# Fitting a helical minibinder to an ArsR/SmtB family transcription factor

The surface covered by the binder was mostly helical, with a few adjoining loops, and mixed nonpolar side chains with charged ones. It belonged to an ArsR/SmtB family transcription factor from Pleomorphomonadaceae.

Target sequence: MSKLSPDLKSDLRRMERRSRSLSTALKAFTADKRIFIIELLAERDRSVTELCDATGVSQPNVSQQLAVLKKQGLVKARREGRTIRYRLNRPKLQDLYAQIGQSFGVLAPALRPAAPASPALAAAPVAADVQPGALAG

Starting binder: SSEEKIKELRKIRLRQSEEAVNEVRRRYGDRKEISDEEIVEVFEEVAERLEGAALEVKSLYGDDDYPSLRILYALSIASAIERYLEERQ

Predicted starting complex, target first:
């Protein structure tokens, strides 16, 4: 099986690299203060000083958390006069969410554009997609 | 103002992440290997509880930021479970 073709070996290596890349990106979400900064930026753009005031976290720590987020592409910096303002990279969050859904299957229903805004909220939207024996597929 | 709502949202996130980790700990305790399907089952249970809380969060923030916050919470829960599984070695 594993010795079959070069195409299969290439596919398996690509899947392994994608899994490691996703695991690395998920580590950005392990620190509560870093997530809190993301939550504040989801509401509106903010400077380092504004983030320090809102979180009660020291400026060096906030700057370090923002550097991590910027390196991962989760925030973008913009110069505004003498101040640097940060904003959330919402498309990047959506990309990470889609990658998790493809890897685990559990998040795929939440990413589907056909998720009904209507009365299907009561029926059985979750049980069919995740239960391994519930559906062929 | 909206900062106080974000702080309430943070409390919900922290509780939900802790509950997810505790559910994994309760179900799988000392097991060193837990399959992806088993982890998916825990996410499914937490996701059902999050649906109700997410509607309450939507009323606090409105629609503009809700999809990003829902995504952030799912990522936060996944990361908390992955960290717990790594630390059990």
């Amino acid at each position: 099986m594993s010795k079959l073709s070069p195409d299969l070996k290439s596919d398996l290596r690509r899947m392994e690299r994608r899994s490691r890349s996703l695991s690395t990106a998920l580590k950005a979400f392990t620190a509560d203060k870093r997530i809190f900064i993301i939550e504040l930026l989801a509401e509106r753009d903010r400077s380092v000083t504004e983030l320090c005031d809102a979180t009660g976290v020291s400026q060096p720590n906030v700057s370090q958390q923002l550097a991590v987020l910027k390196k991962q592409g989760l925030v973008k910096a913009r110069r505004e006069g003498r101040t640097i303002r940060y904003r959330l990279n919402r498309p990047k969050l959506q990309d990470l969410y889609a990658q998790i859904g493809q890897s685990f299957g559990v998040l795929a229903p939440a990413l589907r554009p056909a998720a009904p805004a209507s009365p299907a909220l009561a029926a059985a939207p979750v049980a069919a997609d995740v239960q391994p024996g519930a559906l062929a597929g | 103002s909206s900062e106080e709502k974000i702080k309430e949202l943070r409390k919900i996130r922290l509780r939900q992440s802790e509950e997810a980790v505790n559910e994994v700990r309760r179900r799988y305790g000392d097991r060193k290997e837990i399959s992806d399907e088993e982890i998916v089952e825990v996410f499914e249970e937490v996701a059902e509880r999050l649906e109700g809380a997410a509607l309450e969060v939507k009323s606090l923030y409105g629609d503009d930021d809700y999809p990003s916050l829902r995504i952030l919470y799912a990522l936060s829960i996944a990361s908390a479970i992955e960290r717990y599984l790594e630390e059990r070695q």

All complexes and their effects on binding were computed, not measured. The 89-residue starting binder had no reliably predicted position on the target. Each design was made from, and compared with, the best one so far, called the parent sequence.

## 1. Asp36 to Glu, Leu75 to Phe

According to the structural model, Asp36 to Glu in binder helix 2 and Leu75 to Phe in helix 3 left binding essentially unaffected. The complex remained too uncertain to assign contacts, and neither mutation was kept.

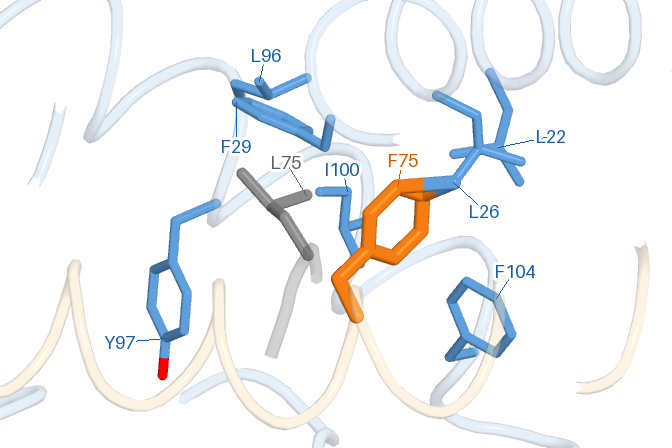
Leu75 to Phe near target Leu26, Phe29 and Ile100, with the old side chain gray, the new one orange and target residues blue. These views use one predicted model apiece and draw its polar contacts as dashes; the description keeps to bonds found in a majority of the models.

## 2. Ser68 to Asp, Leu72 to Ile

With Ser68 to Asp and Leu72 to Ile, both in helix 3, predicted binding went up, and a credible complex emerged. Asp68 formed a salt bridge with target Arg90 and touched Leu93, while Ile72 packed against target Ile38, Glu39 and Leu93. Charge pairing and branched hydrophobic packing may both have helped. The pair was carried forward.

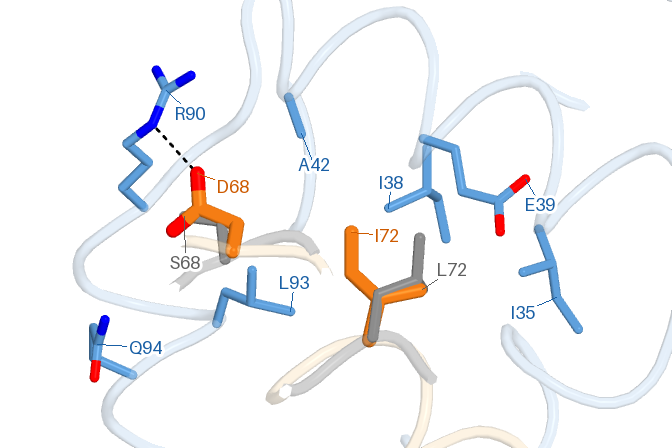
Ser68 to Asp and Leu72 to Ile near target Ile38, Glu39, Arg90 and Leu93.

## 3. Val40 to Ser

The Val40 to Ser mutation in helix 2 boosted predicted affinity and was retained. Valine had rested against target Leu107, whereas serine only grazed target Phe104. The binder shifted, and its Asp68 added packing against target Arg90. The smaller side chain perhaps allowed a better overall fit.

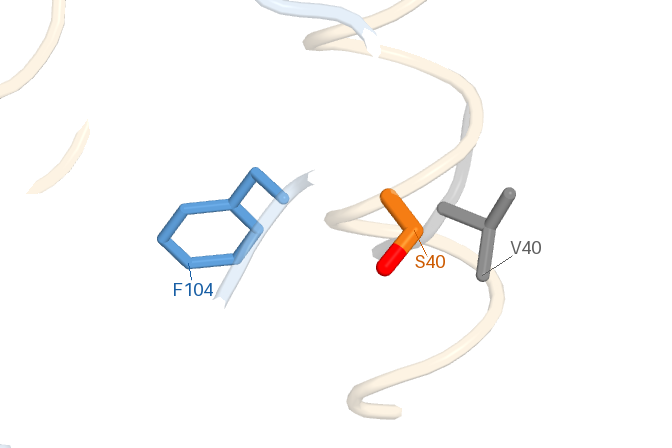
Val40 to Ser near target Phe104, with the old binder overlaid on the new pose.

## 4. Arg13 to Trp

The Arg13 to Trp variant, in helix 1, was predicted to lose affinity and was discarded. Arginine had formed salt bridges with target Asp32 and Glu39 and packed against Ile35; tryptophan made no lasting contact. Binder Arg10 picked up a bridge to Glu39 as the binder moved, but this acidic patch apparently favored having both arginines.

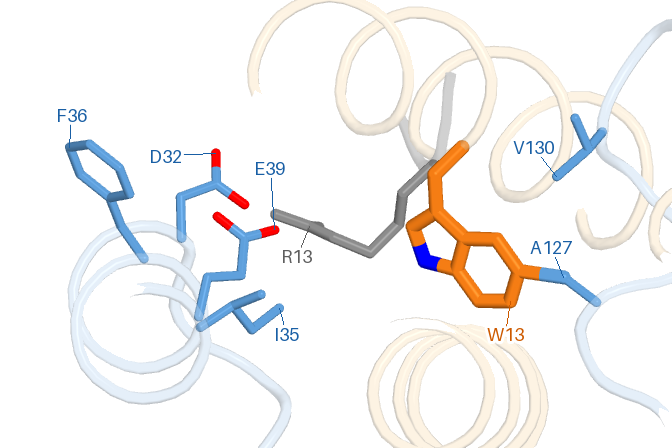
Arg13 to Trp near target Asp32, Ile35 and Glu39.

## 5. Ile6 to Met, Leu14 to His, Leu75 to Ala

In the model, combining Ile6 to Met, Leu14 to His and Leu75 to Ala sharply decreased binding, so the parent sequence stood. In helix 1, Met6 preserved isoleucine's contacts, and His14 added a hydrogen bond to target Asp32, which leucine had simply touched. Leu75, however, had nestled among target Leu26, Phe29, Leu93, Leu96 and Ile100, whereas alanine reached only Phe29. Underfilling this hydrophobic pocket was the likeliest cause, though it was not tested alone.

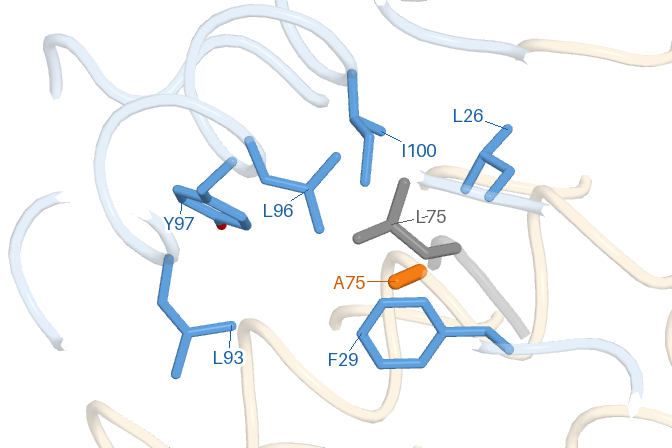
Leu75 to Ala near target Leu26, Phe29, Leu93, Leu96 and Ile100.

## 6. Glu56 to Lys

With Glu56 to Lys in helix 2, predicted binding stayed about level. Neither side chain engaged the target steadily, which probably explained why reversing the charge mattered little. The mutation was not kept.

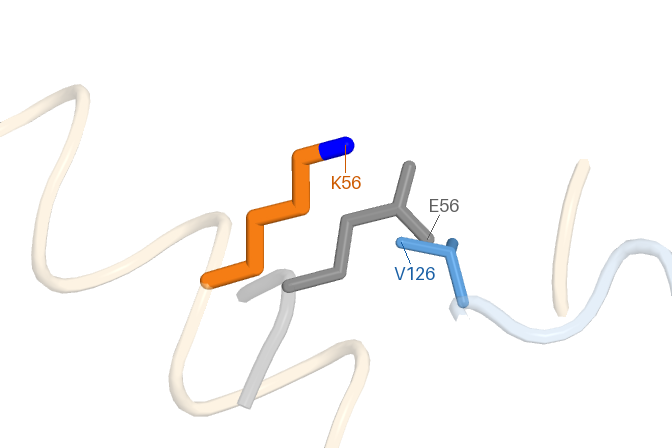
Glu56 to Lys near target Val126, with the old binder overlaid on the new pose.

## 7. Gly52 to Ala, Leu75 to Tyr

The Gly52 to Ala and Leu75 to Tyr mutations severely compromised predicted affinity and were dropped. No dependable complex remained. Gly52, in helix 2, had made no stable target contact, so suspicion fell on tyrosine, whose ring and polar hydroxyl may have suited leucine's pocket poorly.

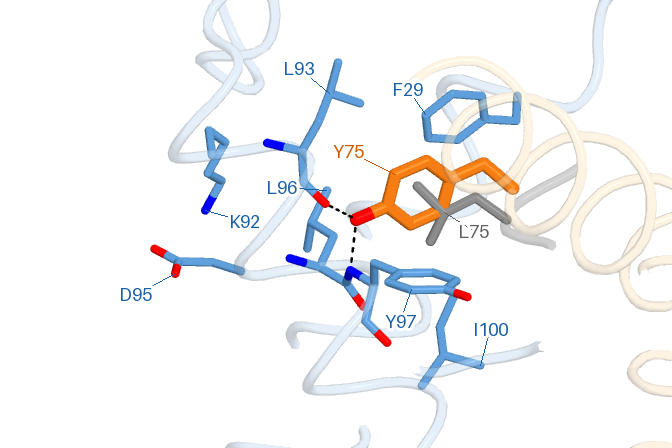
Leu75 to Tyr near target Phe29, Leu93, Leu96 and Ile100.

## 8. Ile6 to Met, Tyr66 to Phe

The variant with Ile6 to Met and Tyr66 to Phe was predicted to gain affinity and became the parent sequence. Methionine, like isoleucine, lay against target Phe36, Glu39, Leu40 and Glu43. In helix 3, Tyr66 had brushed target Glu43, while phenylalanine had no steady partner. The binder shifted and its Ile71 reached target Gln94, but the contacts did not clearly explain the gain.

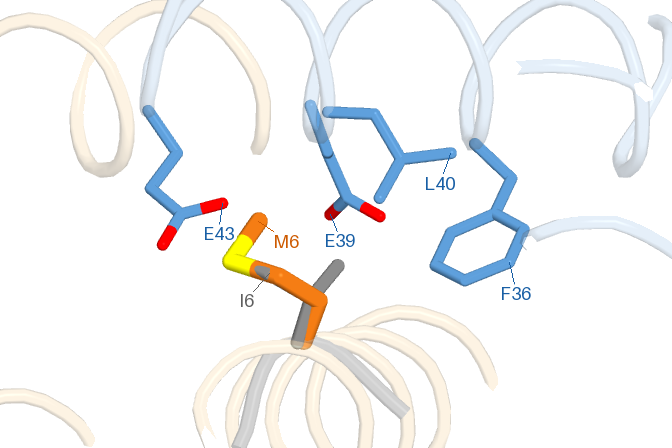
Ile6 to Met near target Phe36, Glu39, Leu40 and Glu43, with the old binder overlaid on the new pose.

## 9. Arg10 to Tyr, Ile72 to Leu

According to the model, Arg10 to Tyr with Ile72 to Leu greatly decreased binding, leaving the binder's placement uncertain. Tyrosine could not reproduce Arg10's salt bridge to target Asp32, and leucine branches differently from the isoleucine that had fitted against target Ile38, Glu39 and Leu93. Either could have been responsible, and both were rejected.

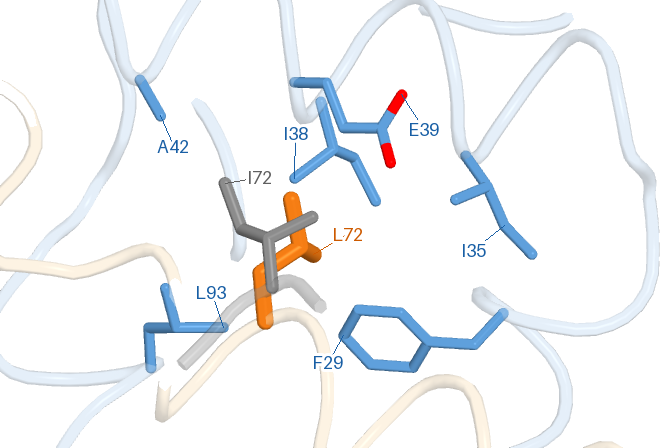
Ile72 to Leu near target Ile38, Glu39 and Leu93.

## 10. Leu14 to Glu, Phe43 to Leu

With Leu14 to Glu and Phe43 to Leu, predicted binding fell steeply, and neither was kept. Glu14 lost leucine's contact with target Asp32, possibly through repulsion between like charges. In helix 2, Phe43 had spanned target Phe104 and Leu111, while the smaller leucine reached only Phe104.

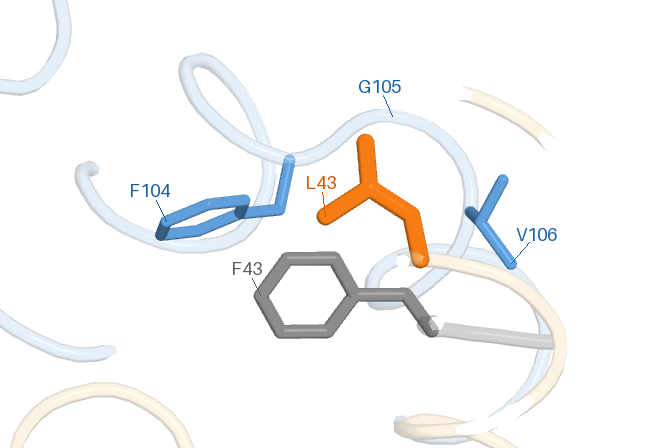
Phe43 to Leu near target Phe104, with the old binder overlaid on the new pose.

## 11. Arg13 to Met, Ser79 to Gln

The Arg13 to Met and Ser79 to Gln mutations badly compromised predicted affinity, gave no reliable complex and were set aside. Methionine, like tryptophan earlier, lacked the charge to pair with target Asp32 and Glu39. Ser79, in helix 3, had hydrogen-bonded to the backbone of target Leu26 and packed against Phe29, a close fit that glutamine may have crowded.

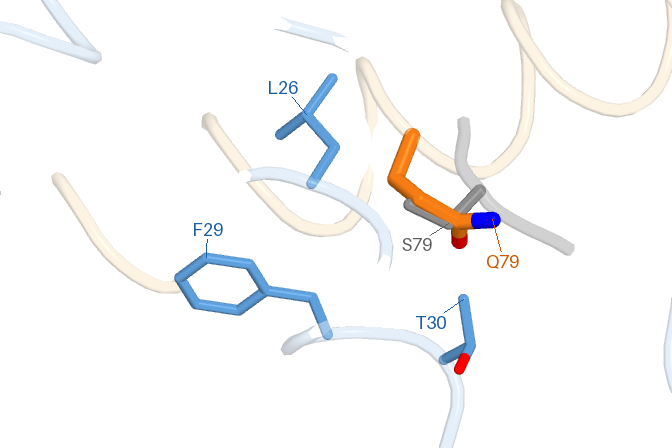
Ser79 to Gln near target Leu26, Phe29 and Thr30.

## 12. Ala54 to Arg

The Ala54 to Arg variant was predicted to keep roughly the affinity of the parent sequence, which it did not replace. This helix 2 position had no consistent target contact before or after, so the added bulk and charge seemed to matter little.

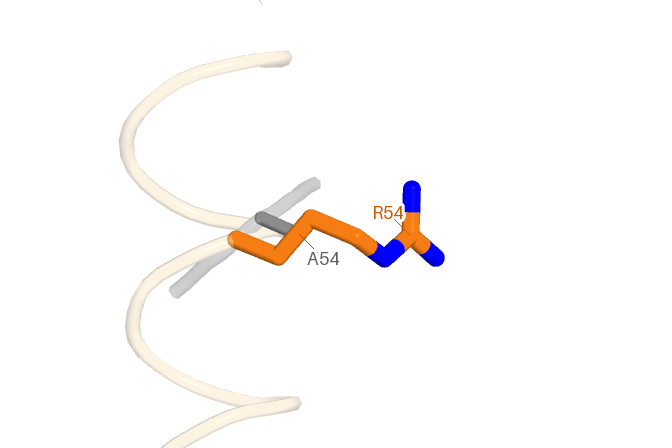
Ala54 to Arg, with the old binder overlaid on the new pose and no target residue close enough to draw.

## 13. Asp65 to Leu

In the structural model, Asp65 to Leu in helix 3 increased binding, and it was adopted. Neither residue touched the target steadily, but binder Phe66 now met target Ala42, and binder Arg83 met target Thr30. The benefit appeared indirect, perhaps from removing a negative charge in the vicinity of the target's acidic residues.

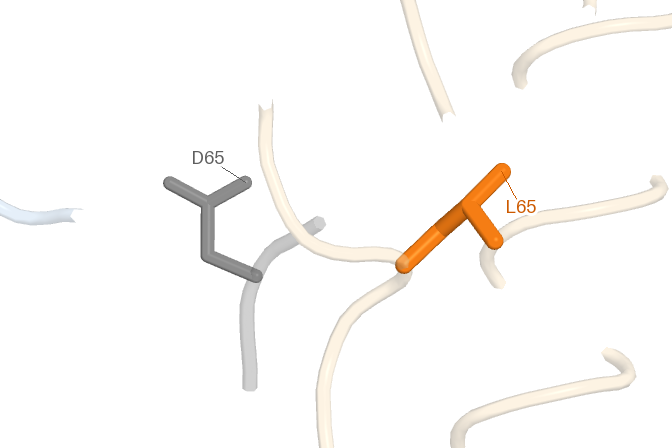
Asp65 to Leu, with the old binder overlaid on the new pose and no target residue close enough to draw.

## 14. Phe66 to Leu

With Phe66 to Leu, predicted binding held about steady. Leucine gave up the ring's contact with target Ala42 and only skimmed target Glu43, while the shift brought binder Arg10 near the similarly charged target Lys33. The ring seemed dispensable, but the parent sequence stayed unchanged.

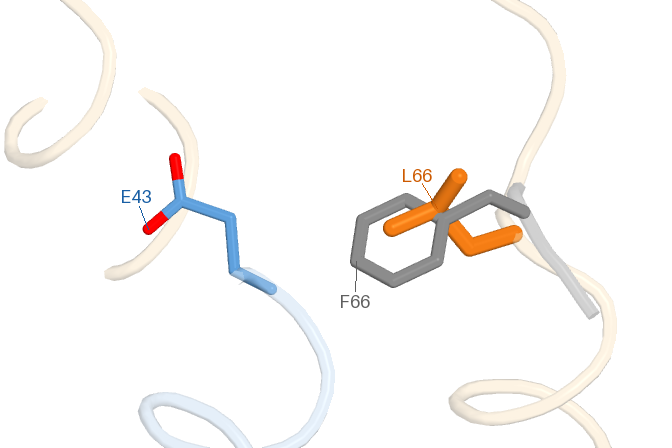
Phe66 to Leu near target Glu43, with the old binder overlaid on the new pose.

## 15. Pro67 to Met, Asp68 to Tyr

The Pro67 to Met and Asp68 to Tyr mutations in helix 3 reduced predicted affinity and were not retained. Met67 lightly touched target Gln94, where proline had had no stable partner. Tyr68 packed against target Arg90 and hydrogen-bonded to Gln94, but forfeited the salt bridge. That charge pair was probably worth more than the new contacts, although losing proline's backbone constraint could also have mattered.

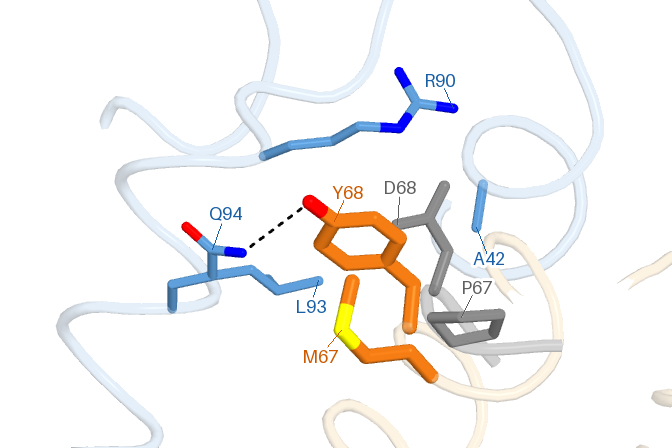
Pro67 to Met and Asp68 to Tyr near target Arg90 and Gln94, with the old binder overlaid on the new pose.

## 16. Ser2 to Arg, Ile72 to Arg

The variant with Ser2 to Arg and Ile72 to Arg was predicted to lose much of its affinity and was abandoned. It had no well-defined position on the target. Ser2, in helix 1, had hydrogen-bonded to target Glu43. The likelier problem was a long, charged side chain where Ile72 had packed against target Ile38 and Leu93, though the mutations were not separated.

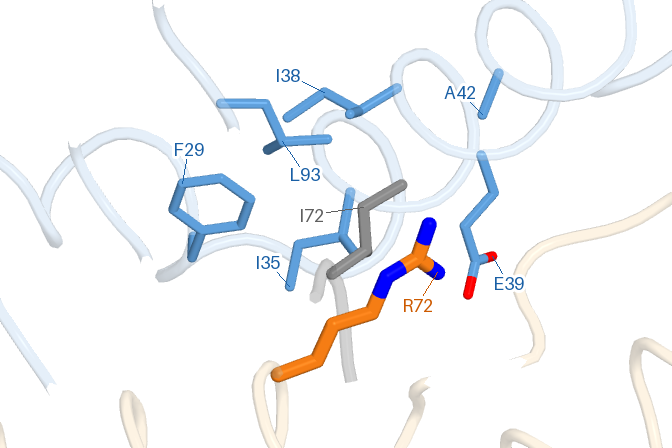
Ile72 to Arg near target Ile38, Glu39 and Leu93, with the variant overlaid on the earlier design's pose.

## 17. Leu9 to Ile, Glu51 to Leu, Ile71 to Leu

According to the model, Leu9 to Ile, Glu51 to Leu and Ile71 to Leu together increased binding, and all were kept. Ile9 in helix 1 and Leu51 in helix 2 made faint new contacts with target Glu39 and Leu121, respectively. In helix 3, Leu71 added target Gln94 to isoleucine's partners, Leu93 and Tyr97. As the binder shifted, its Lys5 formed a salt bridge with target Glu43 and its Leu65 settled against Ala42 and Glu43, while its Glu3 lost a bridge to target Arg46. No single mutation could be credited.

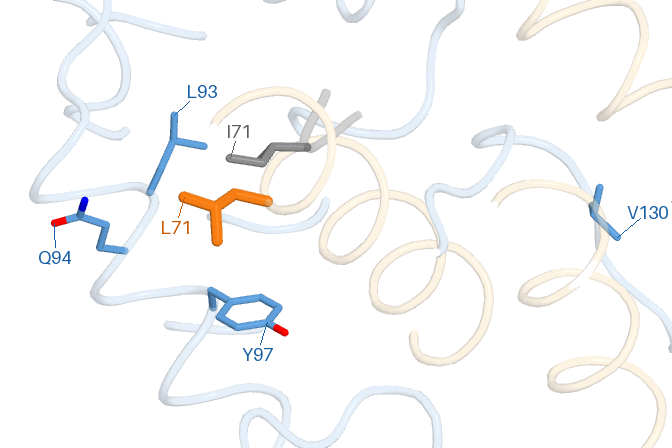
Ile71 to Leu near target Leu93, Gln94 and Tyr97.

## What the target favored

Design 17 was the best overall, with a confidently modelled interface and far better predicted binding than the start. It carried the mutations of designs 2, 3, 8, 13 and 17.

Final binder: SSEEKMKEIRKIRLRQSEEAVNEVRRRYGDRKEISDEEISEVFEEVAERLLGAALEVKSLYGDDLFPDLRLIYALSIASAIERYLEERQ

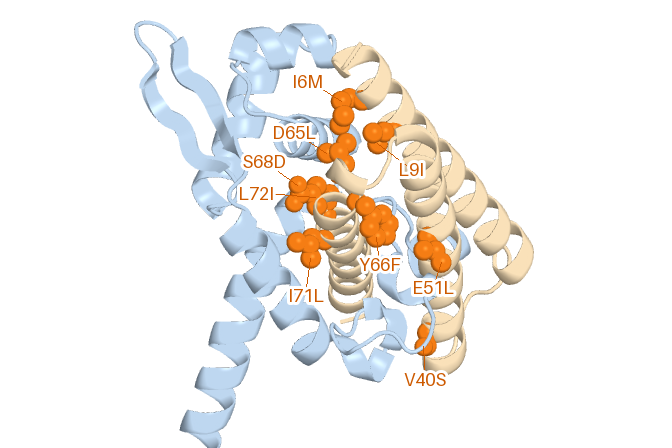
The final complex, with the target pale blue, the binder pale orange and side chains that differ from the start as orange spheres.

The predictions favored a largely hydrophobic face on binder helix 3: Leu75 in the pocket around target Phe29 and Ile100, Ile72 against target Ile38, and Leu71 against target Leu93 and Tyr97. A small, polar Ser79 suited the backbone of target Leu26.

Around this core, they favored complementary charges: binder Arg10 and Arg13 at the target's Asp32 and Glu39 patch, binder Lys5 at target Glu43, and binder Asp68 at target Arg90. Binder Met6 packed against target Phe36 and Leu40. Leucine was preferred to aspartate at binder position 65, and serine to valine at 40, where it finally hydrogen-bonded to the backbone of target Leu107.

The predictions argued most directly against losing binder Arg13. On evidence from combined mutations, they also disfavored alanine or tyrosine at binder position 75, leucine or arginine at 72, glutamine at 79, glutamate at 14 paired with leucine at 43, and removing the charge at 10 or 68.